# Designing a minibinder against dUTPase

An isoleucine on a target helix offers a branched, greasy side chain for a binder to gather around. The target is deoxyuridine 5'-triphosphate nucleotidohydrolase (dUTPase), which hydrolyses dUTP, and the binder is a helical protein of 76 residues.

Target sequence: MKIKIVKNNPFKLPEYETKGSAGVDLQANVESPVVLKPMERHLVPTGLFIEIPEGYEAQVRARSGLAIKHGISLVNGIGTIDSDYRGEIKVILINLGEKDFTINSGDRIAQMVFIKHEQADFELVEELNETERGAGGFGHTGV

Starting binder: VLRRPSPEERAEFNRVFRLFQRLVAEAEARGFENDDSGPPLPADAPIEAYLQRAAEGRPSINAFMQWALRRYFLRQ

Here is the predicted structure of the unmutated complex.
Amino acid sequence: MKIKIVKNNPFKLPEYETKGSAGVDLQANVESPVVLKPMERHLVPTGLFIEIPEGYEAQVRARSGLAIKHGISLVNGIGTIDSDYRGEIKVILINLGEKDFTINSGDRIAQMVFIKHEQADFELVEELNETERGAGGFGHTGV
Amino acid sequence: VLRRPSPEERAEFNRVFRLFQRLVAEAEARGFENDDSGPPLPADAPIEAYLQRAAEGRPSINAFMQWALRRYFLRQ
């Protein structure tokens, strides 16, 4: 899949490490190191702008290494980038650990995965089919 | 929206996180890697399900961190 990208950072373009890699690393593009104390969050720019084809989205996920070693997460778990978004890709990191973490420019702070999606066409019904898991499948009285 | 965990919740998270780190390290020592490829566990799954996946050599760091975020760090 071809993605048009504008790069306003000094780094190489994101690359997949292997043919089997699901995502590419995003790098922090900050003017000076950012110290992230426990429970602090910071909006981290990447200097990247992308044009995602219609019918696809990008998901920004925490890097597993930062999560397991330092307790660094995205503030909202997974970030979604819709196909019509043209703004800078930014990552909101939070430090859930017990020690300070320093973000340096060029650090790989998140990963980005491209995913095909579907938009639903809802059909309004009064009841749903029963399943082994469900308790009857239709809505309850409002309030 | 983010919230601060209570002192009790913070202590519990710290214990569980350290256990999960150890299980991931043991899985890596056995040659297994982080595996986010399976179906996600439900948000209300008990922590033991995440720990068992790691103990079986199939840790999902992403799933664990999302669970922890919801359990300890997001408003209910």

Every structure and every effect on binding here comes from computational prediction, with nothing measured.

That isoleucine, target Ile68, meets the binder's first and third helices, while target Met39, Leu96 and Glu98 offer further footholds. Each design alters the current lead, initially the starting binder, and is compared with it. All changes are to the binder.

## p.Phe17Thr and p.Val24Tyr

What follows from these changes in the first helix? Predicted affinity falls steeply. Binder Phe17 originally lies against target Ile68 and Gly71, and Val24 also meets Ile68, but the variant cannot be placed reliably. Threonine may leave a hollow, or tyrosine may crowd the isoleucine. Neither is kept.

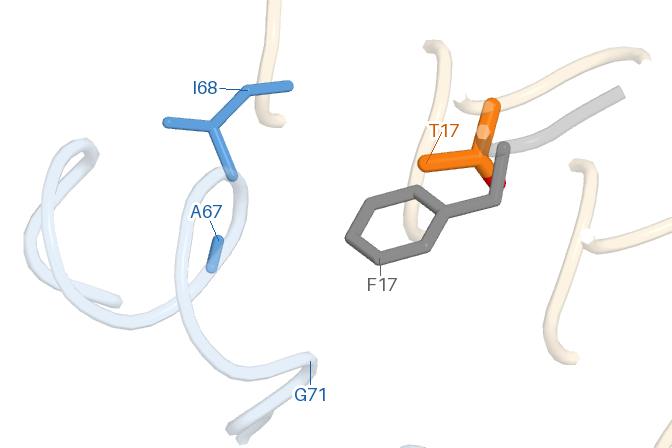
The p.Phe17Thr change near target Ala67, Ile68 and Gly71, with the old side chain gray, the new one orange and target residues blue. Throughout, dashed lines are the polar contacts of just the one model drawn; the description keeps to bonds found in a majority of the models.

## p.Pro5Phe, p.Arg10Ile and p.Gln21Arg

How does this trio in the opening loop and first helix fare? It scores far below the current lead. Pro5 rests on target Met39, while Arg10 and Gln21 hydrogen-bond to the backbone of target Leu96 and Ile68, respectively. Isoleucine's side chain cannot make such a bond, and arginine may overshoot glutamine's reach, though no dependable pose confirms either idea. The trio is dropped.

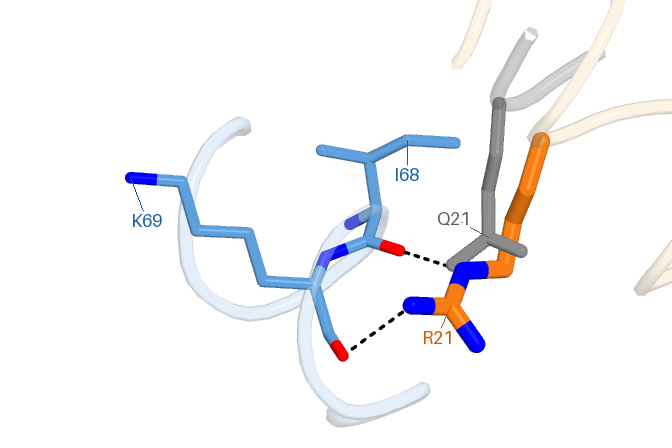
The p.Gln21Arg change beside target Ile68 and Lys69.

## p.Arg3Lys and p.Leu69Gln

What do these opening-loop and third-helix changes do? Predicted binding is essentially unchanged, so the current lead stays. Either residue at position 3 only grazes target Met39. Binder Leu69 packs against target Leu96, whereas glutamine hydrogen-bonds to the backbone of target Leu74 and Asn76, apparently an even trade.

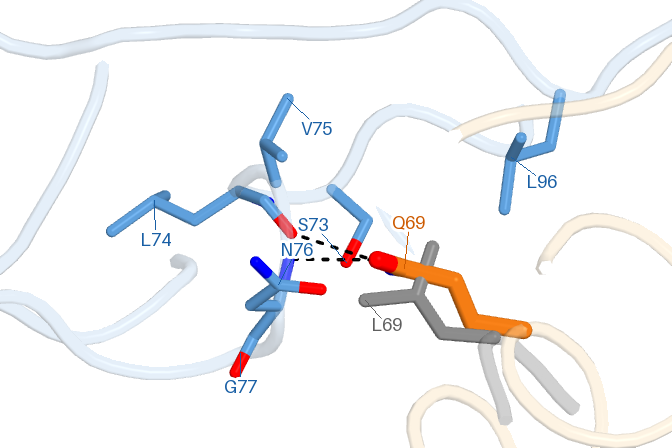
The p.Leu69Gln change among target Ser73, Leu74, Val75, Asn76, Gly77 and Leu96.

## p.Arg3Asp, p.Val24Gln and p.Gln66Met

Where does this combination rank? It ranks worse and is set aside. Loop residue Arg3 only brushes target Met39, but the helical Val24 and Gln66 cover target Ile68 and Ile78. Polar glutamine may suit Ile68 poorly, although the variant's pose is too uncertain to assign blame.

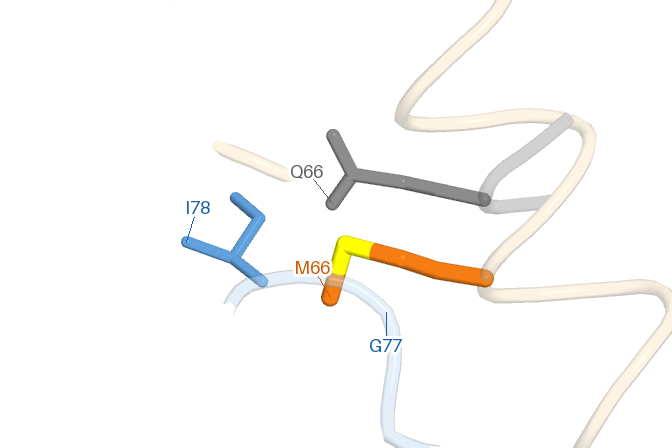
The p.Gln66Met change near target Gly77 and Ile78.

## p.Asn62Leu

What happens with leucine at this third-helix position? The modelled interaction gets stronger, and this design becomes the current lead. Asparagine scarcely reaches target Ile78, whereas leucine settles against target Ala62 and Ser64. Covering these small residues plausibly explains the gain, even though binder Phe17 and Gln21 lose their packing on Ile68.

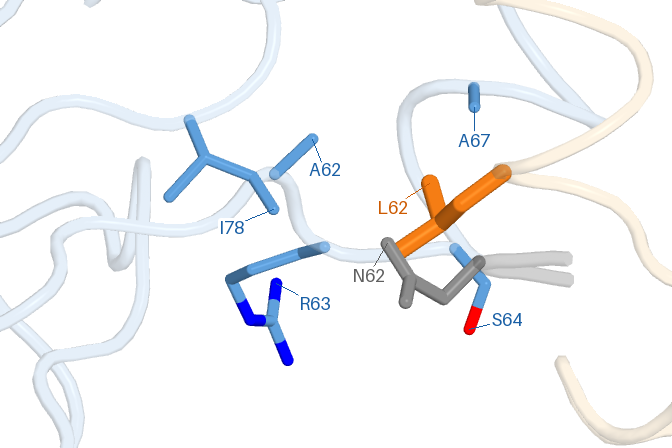
The p.Asn62Leu change with target Ala62, Arg63, Ser64, Ala67 and Ile78.

## p.Ile47His and p.Gln52Arg

Does changing the second helix matter? The design ranks about level, and neither change is retained. Neither position holds a steady target contact before or after. Binder Phe17 and Gln21 regain their packing on target Ile68, suggesting that those contacts come and go between models.

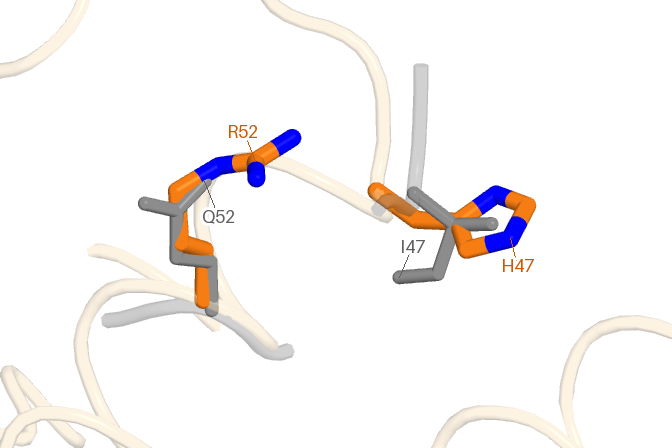
The p.Ile47His and p.Gln52Arg changes, with no target residue near enough to draw.

## p.Asn14Leu

How does leucine fare here in the first helix? Predicted affinity holds roughly steady, leaving the current lead in place. Both side chains lie against target Glu98. Elsewhere, binder Gln21 regains Ile68, and binder Asn34 and Asp36 hydrogen-bond to target Ser64 as Leu62 leaves it, with no net benefit.

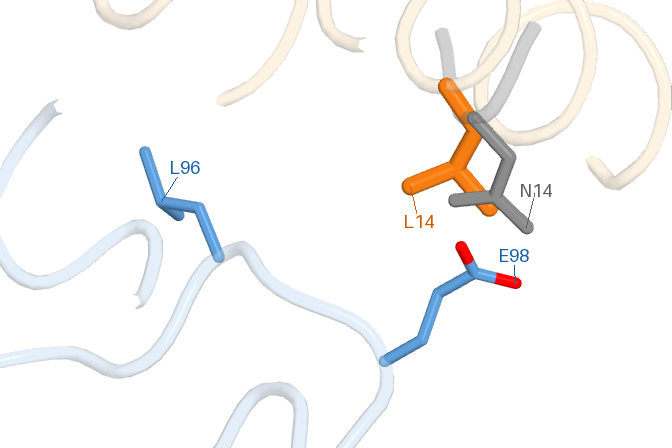
The p.Asn14Leu change beside target Leu96 and Glu98.

## p.Leu62Glu

What does a negative charge do on the third helix? Predicted binding is about the same, and leucine stays. Glutamate exchanges packing on target Ala62 and Ser64 for a salt bridge with target Arg61. Binder Phe13 also loses target Leu96, while Phe17 and Gln21 regain Ile68. Position 62 seems able to engage the target through either packing or charge.

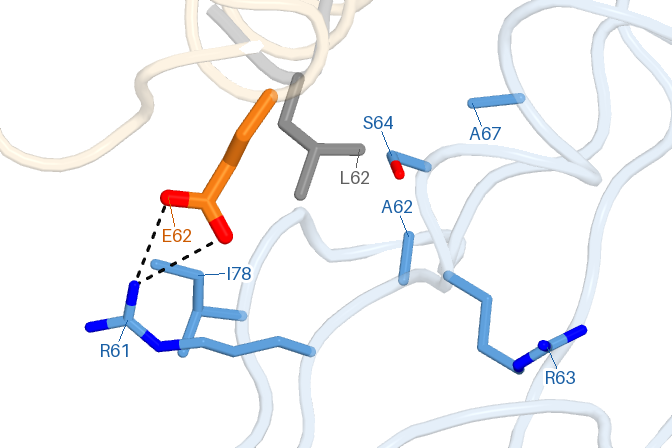
The p.Leu62Glu change with target Arg61, Ala62, Arg63, Ser64, Ala67 and Ile78.

## p.Pro5Tyr and p.Phe73Met

How do these changes near the binder's two ends play out? The modelled interaction gets weaker, so both are discarded. Tyr5 still meets target Met39, and Met73 still meets Met39 and Leu96. Binder Met65 gains target Ser73, but Arg10 loses its hydrogen bond to the Leu96 backbone. That loss, or replacing rigid rings with more mobile side chains, may be the cost.

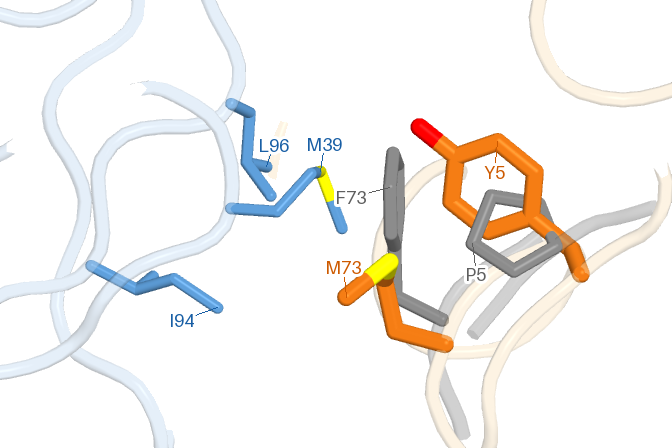
The p.Phe73Met and p.Pro5Tyr changes around target Met39, Ile94 and Leu96.

## p.Leu2Lys, p.Arg18Gln and p.Arg58Leu

What comes of moving these charges? Predicted binding is sharply reduced, and the current lead stands. Loop residue Leu2 nestles against target Arg41, Val75 and Ile94, first-helix Arg18 pairs with target Glu98, and Arg58 has no lasting contact. The variant has no trustworthy pose. Lysine probably suits a greasy patch beside arginine poorly, and neutral glutamine cannot form a salt bridge.

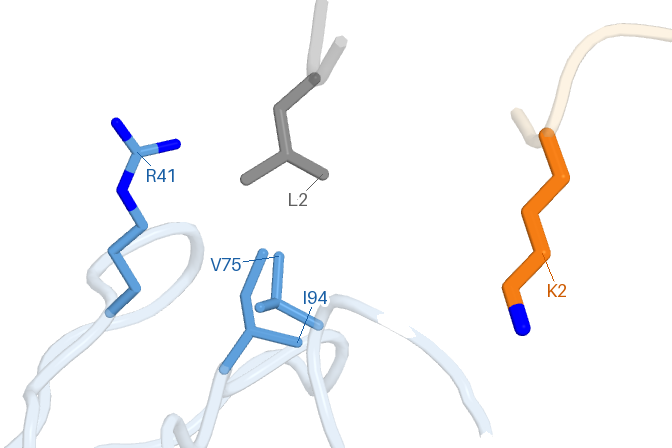
The p.Leu2Lys change laid onto the earlier design's pose, near target Arg41, Val75 and Ile94.

## p.Pro5Asn and p.Gln66Phe

How does this loop and third-helix pair compare? It ranks far worse and is abandoned. In the current lead, Pro5 touches target Met39 and Gln66 touches target Gly77. Asparagine might loosen the loop, or phenylalanine might crowd the target backbone, but the variant's placement is too uncertain to tell.

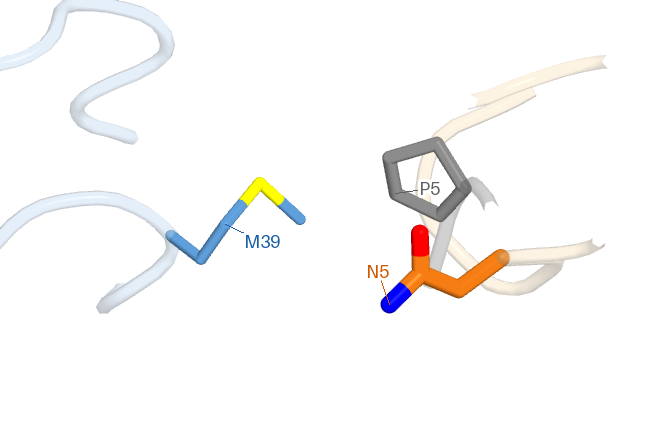
The p.Pro5Asn change laid onto the earlier design's pose, beside target Met39.

## p.Asn14Leu and p.Ala63Gly

What if leucine at 14 comes with glycine in the third helix? Predicted affinity rises, and both enter the current lead. Position 14 still lies against target Glu98, and position 63 has no steady partner either way. Since Leu14 alone makes little difference, glycine or the combination seems responsible, but the contacts do not show how.

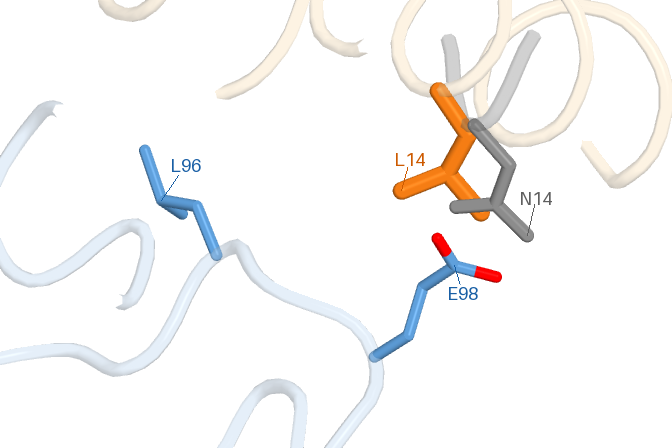
The p.Asn14Leu change next to target Leu96 and Glu98.

## p.Leu14Arg, p.Ala49Asp and p.Leu62Thr

What does one change in each helix yield? The design scores far below the current lead and is dropped. Arg14 keeps the packing on target Glu98 and adds a salt bridge, while position 49 stays off the interface. Thr62 loses target Ala62 and Ser64. Its short, branched side chain, less suited to helices, is a plausible but unisolated cause.

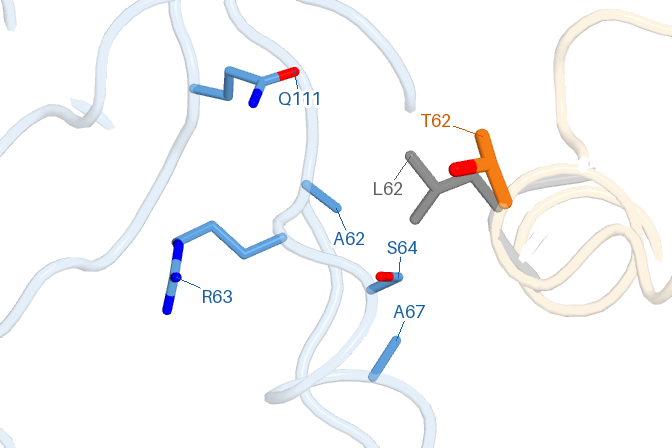
The p.Leu62Thr change with target Ala62, Arg63, Ser64, Ala67 and Gln111.

## p.Arg18Lys, p.Val24Phe and p.Ala45Ser

How do these first-helix and loop changes perform? Predicted binding is reduced, and none is kept. Lys18 preserves the salt bridge to target Glu98, Phe24 still meets Ile68, and position 45 stays clear. Binder Asn34 and Asp36 gain hydrogen bonds to target Ser64, but binder Leu62 and Met65 lose Ser64 and Ala67, respectively. The bulkier Phe24 may be shifting the helices.

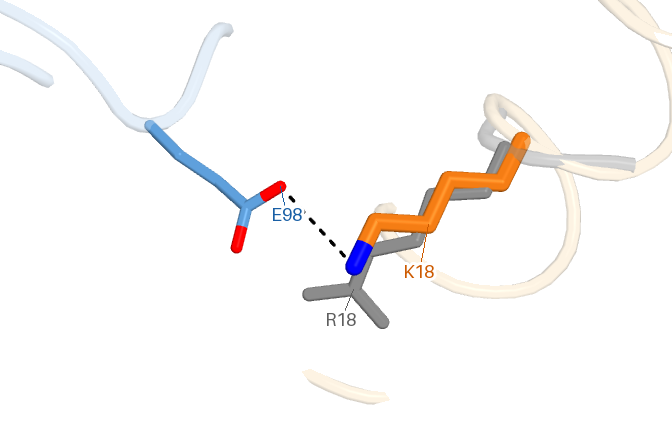
The p.Arg18Lys change opposite target Glu98.

## p.Leu2Phe, p.Asp44Ser and p.Ile47Pro

What follows from changing two loops and the second helix? Predicted binding is improved, and all three are carried forward. Phe2 keeps leucine's contacts with target Arg41, Val75 and Ile94 and extends to Met39. Positions 44 and 47 form no stable target contacts, though they could influence the fold. The ring's wider reach is suggestive, but the credit cannot be divided.

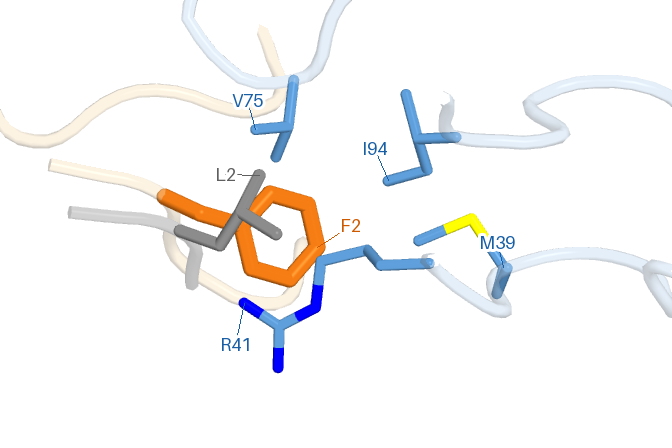
The p.Leu2Phe change among target Met39, Arg41, Val75 and Ile94.

## p.Phe17Ile, p.Arg18Tyr and p.Gln21Asp

What does reworking the middle of the first helix do? The modelled interaction gets much weaker, and the current lead remains. The changes remove the ring over target Ile68 and Gly71, the positive partner of Glu98, and the donor to the Ile68 backbone. Aspartate is ill suited to facing a backbone oxygen, but without a credible pose any of these could matter.

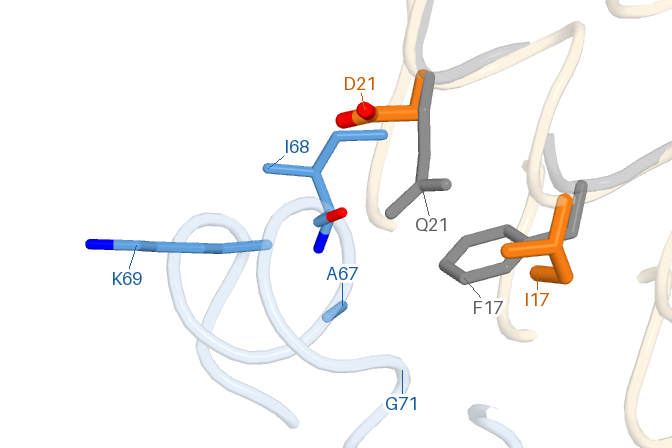
The p.Phe17Ile and p.Gln21Asp changes laid onto the earlier design's pose, near target Ala67, Ile68, Lys69 and Gly71.

## p.Phe2Leu and p.Phe73Tyr

How do these changes near the chain ends rank? Predicted affinity hardly moves, and neither is adopted. Leu2 gives up target Met39 but keeps Arg41, Val75 and Ile94, while Tyr73 covers Met39 and Leu96 as phenylalanine does. Unless the changes offset each other, position 2 does not need a ring.

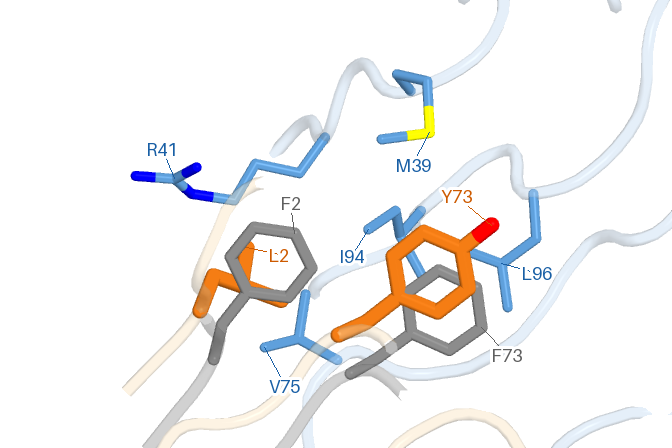
The p.Phe2Leu and p.Phe73Tyr changes with target Met39, Arg41, Val75, Ile94 and Leu96.

## p.Phe13Met, p.Asn34Met and p.Leu62Met

What do three methionines bring? Predicted affinity falls a long way, so they are discarded. First-helix Met13 keeps target Leu96, loop residue Met34 loses a faint contact with Ser64, and Met62 only skims target Arg61, Ala62 and Ser64. Binder Phe2 also leaves Met39. Binder Met65 gains target Ser73, and Leu69 gains Val75 and Ile94, but these apparently cannot offset the looser fit.

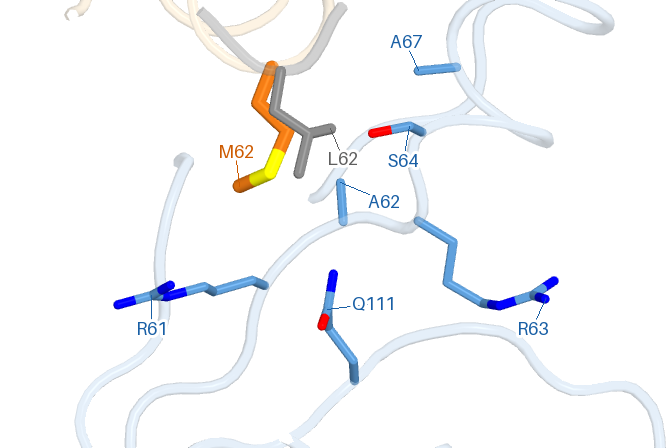
The p.Leu62Met change with target Arg61, Ala62, Arg63, Ser64, Ala67 and Gln111.

## What this target wants

The best design combines p.Leu2Phe, p.Asn14Leu, p.Asp44Ser, p.Ile47Pro, p.Asn62Leu and p.Ala63Gly. It scores far above the start, with a confidently predicted interface.

Final binder: VFRRPSPEERAEFLRVFRLFQRLVAEAEARGFENDDSGPPLPASAPPEAYLQRAAEGRPSILGFMQWALRRYFLRQ

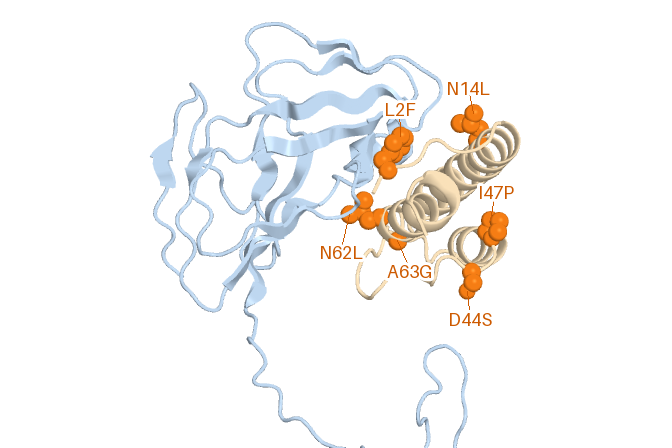
The whole final complex, with the target pale blue, the binder pale orange and side chains that differ from the start as orange spheres.

The predictions favor surrounding target Ile68 with binder Phe17, Phe20, a compact Val24 and Ile61, with Gln21 bonding to its backbone and Met65 covering neighboring Ala67 and Gly71. Binder position 62 does best with leucine against target Ala62 and Ser64, or glutamate reaching Arg61.

Around target Met39, Val75, Ile94 and Leu96, they favor leucine or phenylalanine at binder position 2, proline at 5, phenylalanine at 13 and an aromatic ring at 73. Position 69 accepts leucine or glutamine. Among polar contacts, the best design retains Arg10 against the target backbone at Leu96 and Gly97, and Arg18 opposite Glu98.

The predictions disfavor designs that put charge at position 2, replace Pro5, Phe17, Gln21 or Gln66, enlarge Val24, or let position 62 slip from the target. These warnings all come from combined changes, so each is tentative.